Side-chain replacements in a minibinder against a bacterial 5-formyltetrahydrofolate cyclo-ligase

Target sequence: MKKEVLLKSEEKKALRLFFKEKRRKISLKRREIAEKHLLDDLYPSLIGYGAVLSFASFGDEINMWPLNEILCNEGRLILPRIEDDTISIYHVKDIQKDLVESSYRILEPDPKKTKKHSVLNIHCALVPALGFDEYNHRLGYGMGHFDRFIFELENSITVGVGFKEQFVGDPLPVEEHDKKLDHVILF

Starting binder, 63 residues: MKVGILVVHMKNEEGKDIIVVLVSSDRGNLEMVAYPKENFKNEEELQKEVAKLFKEFVEKHGQ

The site comprises the target's extended N-terminus (Met1 to Leu7), the following helix (Ser9 to Lys22) and a loop from Phe167 to Asp170. The binder meets it mainly with three β-strands. All structures and effects described here come from computational assessment of the interface, not from experiment. Each step is compared with the baseline, the best design up to that point, and replacements always refer to the binder.

1. Glu13Pro/Glu49Leu reduces predicted binding. Binder Glu13, in a loop, hydrogen-bonds to target Ser9 and, through a backbone contact, to Glu10. Proline still touches Leu7 and Glu10 but makes neither bond, and the salt bridge from binder Lys16 to target Glu4 also disappears. Leu49 keeps the helix's contact with target Met1, so the lost polar bonds are the likelier cause.

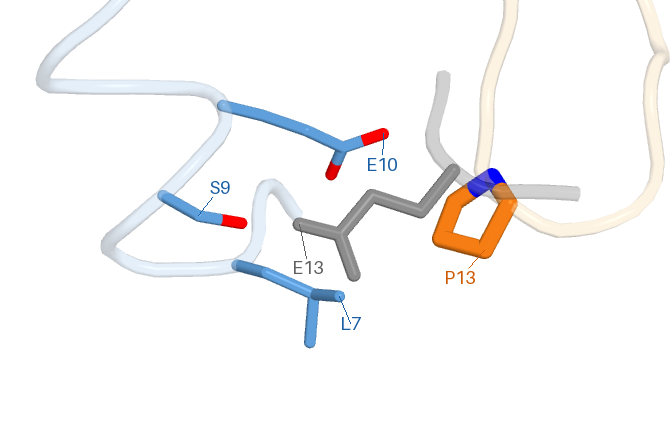
Glu13Pro beside target Leu7, Ser9 and Glu10, with the old side chain gray, the new one orange and target residues blue. Dashes in these pictures mark polar contacts in a single prediction; the text counts only contacts that most of the models share.

2. Glu13Arg/Leu30Ile also ranks lower. Arginine removes the like-charge pairing with target Glu10, but forms no salt bridge and gives up the Ser9 hydrogen bond. Ile30, on the third strand, retains leucine's contacts with target Phe18 and Val168. New hydrogen bonds, from Ile30 to target Asp170 through the backbone and from binder Asn12 to target Glu4, apparently do not compensate.

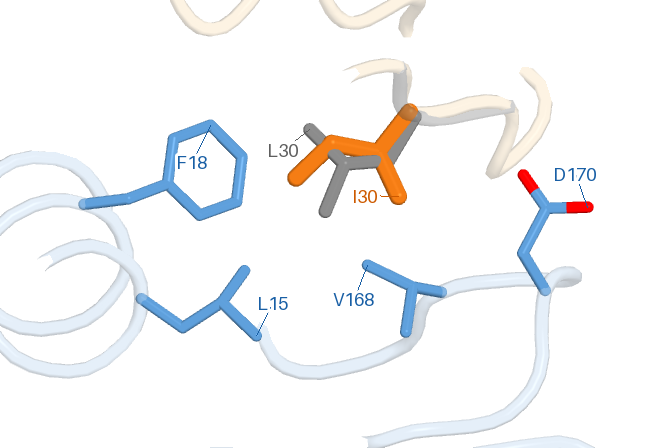
Leu30Ile with target Leu15, Phe18, Val168 and Asp170.

3. Met32Val/Ala51Glu is computed to be unfavorable. From the third strand, the long, flexible Met32 reaches target Leu6, Glu11 and Leu15, which the shorter valine only grazes. Binder Leu22 gains contact with target Ala14 and Leu15, and position 51 has no lasting contact in either form. The loss of reach at position 32 is the plausible explanation.

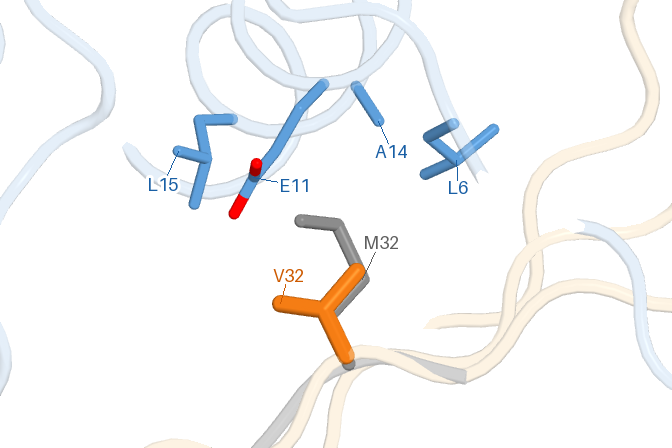
Met32Val with target Leu6, Glu11, Ala14 and Leu15.

4. Ile5Thr/Val8Ile yields a predicted gain and becomes the baseline. On the first strand, Val8 hardly reaches target Leu17, whereas isoleucine, one carbon larger, rests against both Ala14 and Leu17. Filling this nonpolar gap probably helps. Position 5 stays clear of the target, although an indirect contribution from threonine cannot be excluded.

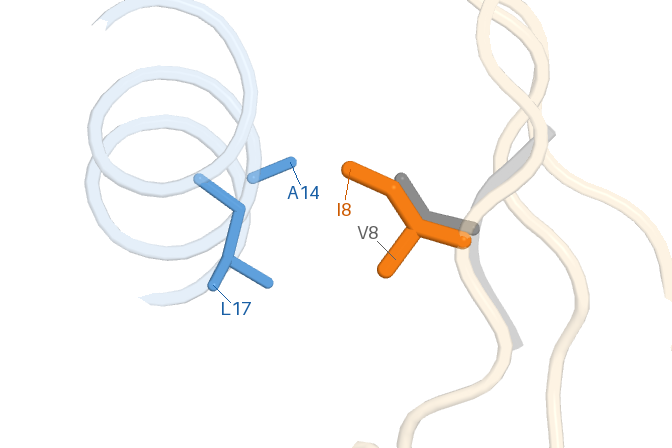
Val8Ile with target Ala14 and Leu17.

5. With Glu13Arg/Ser24Val, predicted binding is greatly reduced. Arg13 again lacks the bond to target Ser9. Val24, on the second strand, touches target Phe18 as serine does, but neighboring binder Leu30 leaves Phe18 and Val168 for Leu15 and a backbone hydrogen bond with Asp170. The branched side chain may crowd Leu30 out of position.

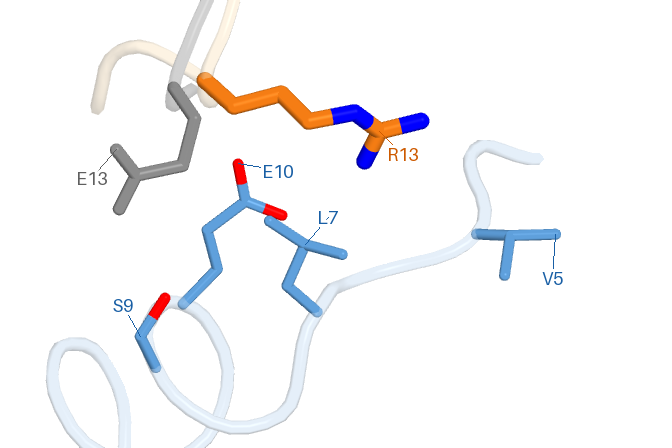
Glu13Arg with target Val5, Leu7, Ser9 and Glu10.

6. Ile18Asn/Met32Arg brings a large predicted loss. Arg32 forms a salt bridge with target Glu11 but abandons the baseline methionine's contacts with Leu6, Ala14 and Leu15. On the second strand, Asn18 keeps little of isoleucine's contact with target Glu4. Both replacements trade nonpolar packing for polar groups, and the salt bridge seems a poor return.

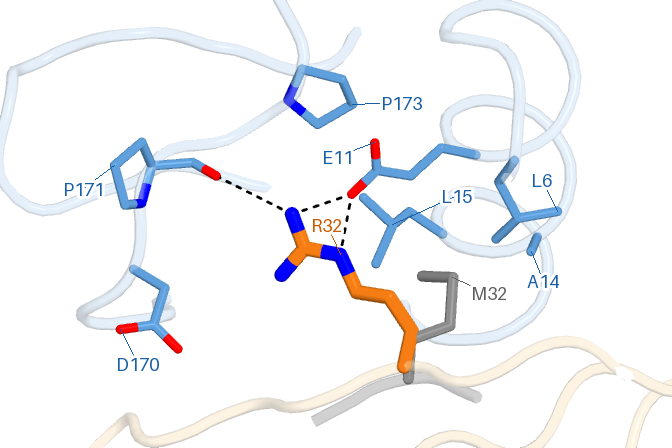
Met32Arg with target Leu6, Glu11, Ala14 and Leu15, and Asp170, Pro171 and Pro173.

7. Gly28Met/Asn39Glu is expected to hurt. Met28 preserves the main-chain hydrogen bond to target Gly169 and adds contact with Phe167 and Val168. In a binder loop, Glu39 still bonds to the backbone of target Lys2 but now lies against that residue instead of Met1, while binder Pro36 loses target Glu4. A looser hold on the N-terminus may outweigh the added packing.

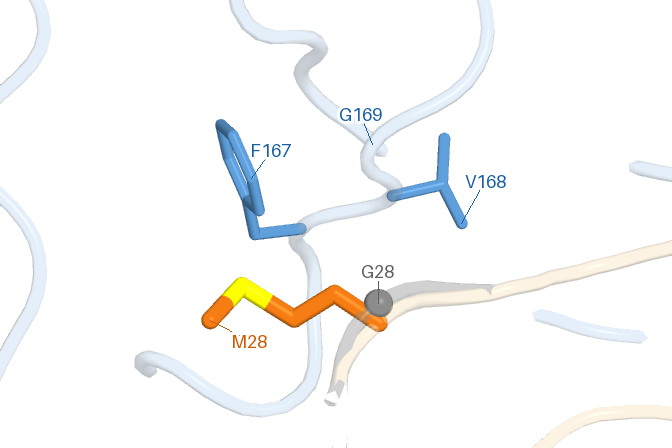
Gly28Met with target Phe167, Val168 and Gly169.

8. Glu13Asp/Val20Phe ranks far lower. The shorter Asp13 gains a salt bridge with target Lys13 but loses Leu7 and the Ser9 bond, while remaining near the like-charged Glu10. Phe20, on the second strand, adds target Ala14 to valine's contact with Leu6. Binder Met10, Met32 and Ala34 all lose packing, suggesting that the ring may disturb the surrounding fit.

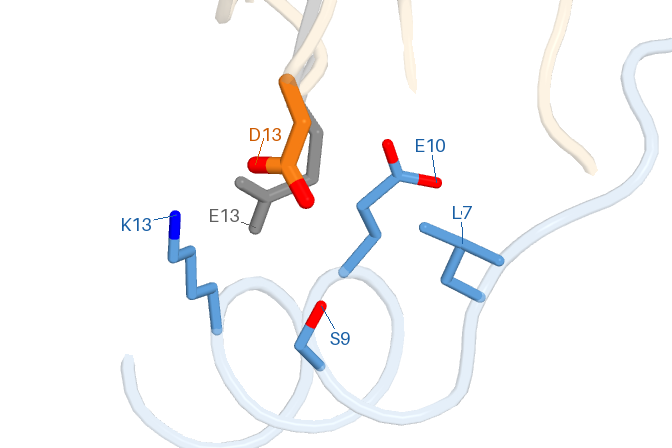
Glu13Asp with target Leu7, Ser9, Glu10 and Lys13.

9. Leu6Ile/Asn39Gln leaves predicted binding essentially unchanged, and the baseline is retained. Ile6, on the first strand, meets target Phe18 and Glu21 just as leucine does. Gln39 keeps both target Met1 and the bond to the Lys2 backbone, and also leans on Lys2. These conservative replacements preserve the local chemistry, and the extra contacts bring no evident benefit.

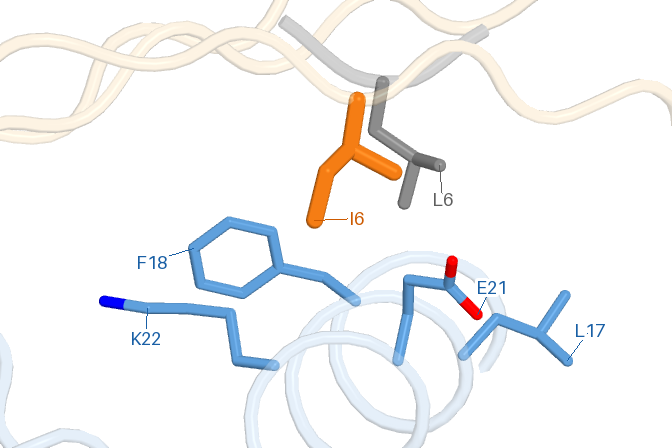
Leu6Ile with target Leu17, Phe18, Glu21 and Lys22.

10. Ile8Leu/Tyr35Asp is computed to be strongly unfavorable, and the binder cannot be placed reliably. In the baseline, Ile8 touches target Ala14 and Leu17, and Tyr35, on the third strand, lies against target Met1 and Lys3. Aspartate removes a broad aromatic surface and suits a strand poorly, while leucine alters the shape facing the helix. Either could be responsible.

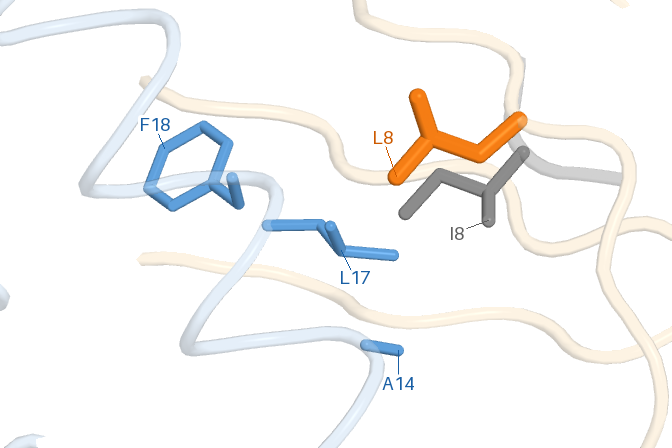
Ile8Leu, laid onto the baseline pose, with target Ala14, Leu17 and Phe18.

11. For Ser24Met/Val33Ile, the predicted loss is large. Ile33, on the third strand, keeps valine's contact with target Lys3. Met24 touches target Phe18 and extends to Val168, but binder Leu30 again loses Phe18. Since both valine and methionine at position 24 coincide with this change, a small side chain probably leaves Leu30 the room it needs.

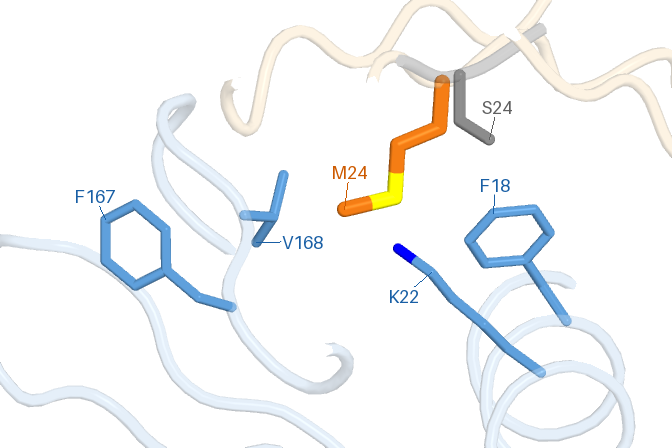
Ser24Met with target Phe18, Lys22, Phe167 and Val168.

12. Met32Pro/Ala34Glu ranks far below the baseline, with no dependable model of the complex. Baseline Ala34 pairs its main chain with target Glu4 and nestles against Glu4 and Leu6. Glutamate would bring a like charge to this spot. Proline would remove methionine's reach to the target helix and could distort the third strand.

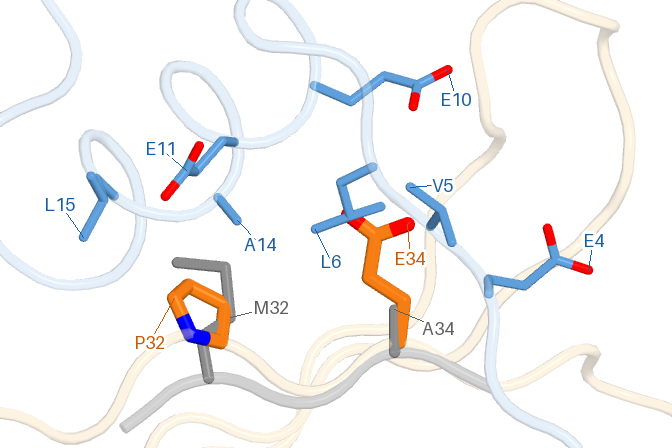
Met32Pro/Ala34Glu, laid onto the baseline pose, with target Glu4, Leu6, Glu11, Ala14 and Leu15.

13. Predicted binding falls sharply with Leu6Asn/Ala34Ile. Asn6 loses target Glu21 and offers a polar amide to Phe18, where leucine and isoleucine both supply a hydrocarbon surface. Ile34 retains alanine's contacts, including the main-chain bond, but binder Ile18 loses target Glu4 and binder Met10 shifts from target Glu10 to Ala14. Polarity at position 6 and bulk at position 34 may both contribute.

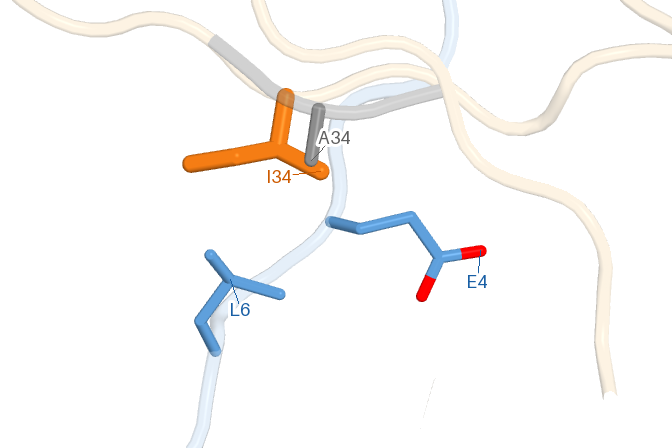
Ala34Ile with target Glu4 and Leu6.

14. Gly4Ser/Leu22Phe improves predicted binding and is carried forward as the baseline. Leu22, on the second strand, contacts only target Phe18, whereas phenylalanine spans Ala14, Leu15 and Phe18. Nearby packing is redistributed: binder Met10 and Val20 gain target Ala14, while Ile8 loses Ala14, Met10 loses Glu10 and Met32 loses Leu15. The ring probably fills this hydrophobic patch better. Ser4 has no persistent target contact, though it might stabilize the first strand.

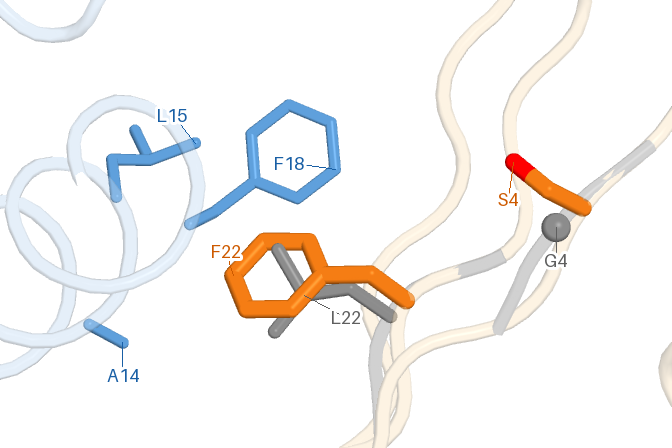
Leu22Phe and Gly4Ser with target Ala14, Leu15 and Phe18.

15. Asn12Tyr/Glu49Lys is expected to hurt severely, and its placement on the target is uncertain. Baseline Asn12, on the first strand, only brushes target Glu4 and Glu10, while Glu49 touches target Met1. Tyrosine adds bulk and lysine reverses a charge near the lysine-rich N-terminus, but these sparse contacts do not explain the size of the effect.

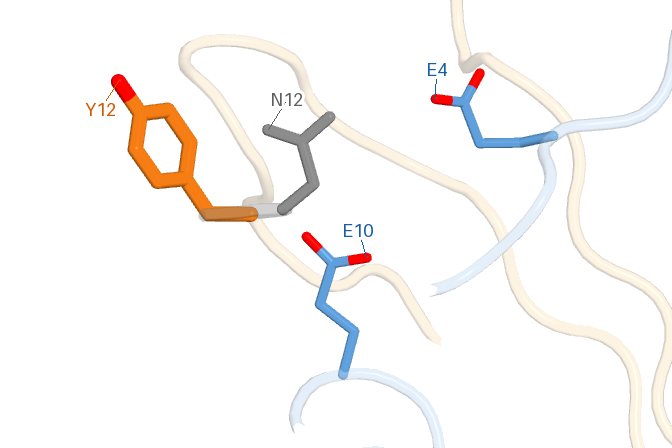
Asn12Tyr, laid onto the baseline pose, with target Glu4 and Glu10.

16. Leu30Glu/Val33Ile results in a predicted loss. Glu30 keeps target Val168 but leaves Phe18 and places its negative charge near Asp170. Ile33 again preserves the contact with target Lys3, so lost hydrophobic packing and repulsion at position 30 are the more likely causes.

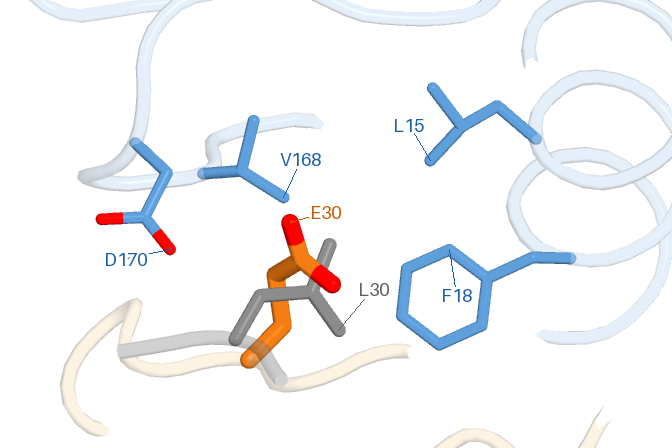
Leu30Glu with target Leu15, Phe18, Val168 and Asp170.

17. Glu13Asp/Ala34Glu is computed to be highly unfavorable and gives no trustworthy binding geometry. Aspartate shortens the side chain that bonds to target Ser9, and Glu34 would sit beside the acidic target Glu4. Both variants containing Glu34 lack a reliable pose, which points toward that replacement without isolating it.

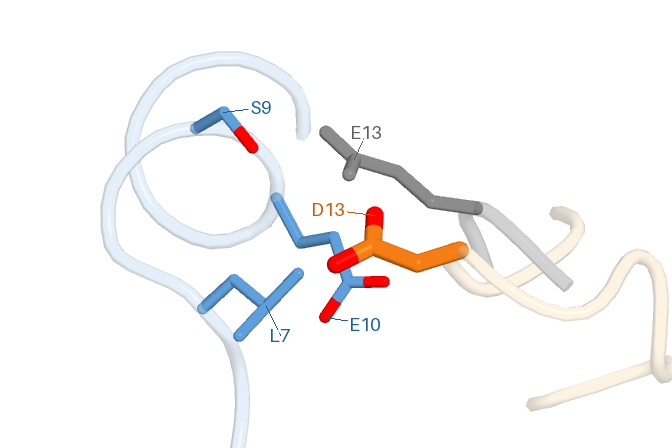
Glu13Asp, laid onto the baseline pose, with target Leu7, Ser9 and Glu10.

The best design overall comes from step 14 and carries Gly4Ser/Ile5Thr/Val8Ile/Leu22Phe. It ranks far higher than the starting binder, and its interface is predicted with confidence.

Final sequence: MKVSTLVIHMKNEEGKDIIVVFVSSDRGNLEMVAYPKENFKNEEELQKEVAKLFKEFVEKHGQ

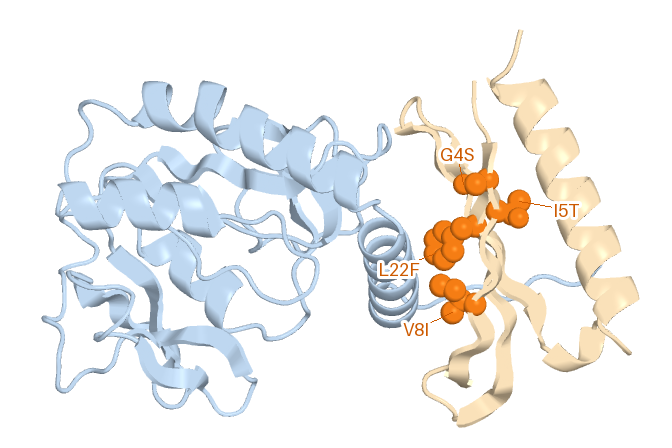
The final complex, with the target pale blue, the binder pale orange and side chains that differ from the start shown as orange spheres.

Because the replacements come in pairs, preferences at single positions remain inferences. The predictions chiefly favor close hydrophobic coverage of target Ala14, Leu15, Leu17 and Phe18. The binder supplies this with isoleucine at position 8, phenylalanine at 22, leucine or isoleucine at 6 and leucine at 30, with a small serine at 24 leaving room. Along the target's N-terminus and the start of its helix, they favor nonpolar Ile18, a long Met32, a small Ala34, an aromatic Tyr35 and a neutral amide at 39. The binder is also held by main-chain bonds from Ala34 to target Glu4 and from Gly28 to target Gly169, and by the bond from Glu13 to target Ser9, which no modelled alternative retains.

The predictions disfavor acidic side chains beside target Glu4 or Asp170, added bulk at binder positions 20, 24 and 34, proline in the third strand, and polar or charged groups in place of hydrophobic packing, even where a new salt bridge forms.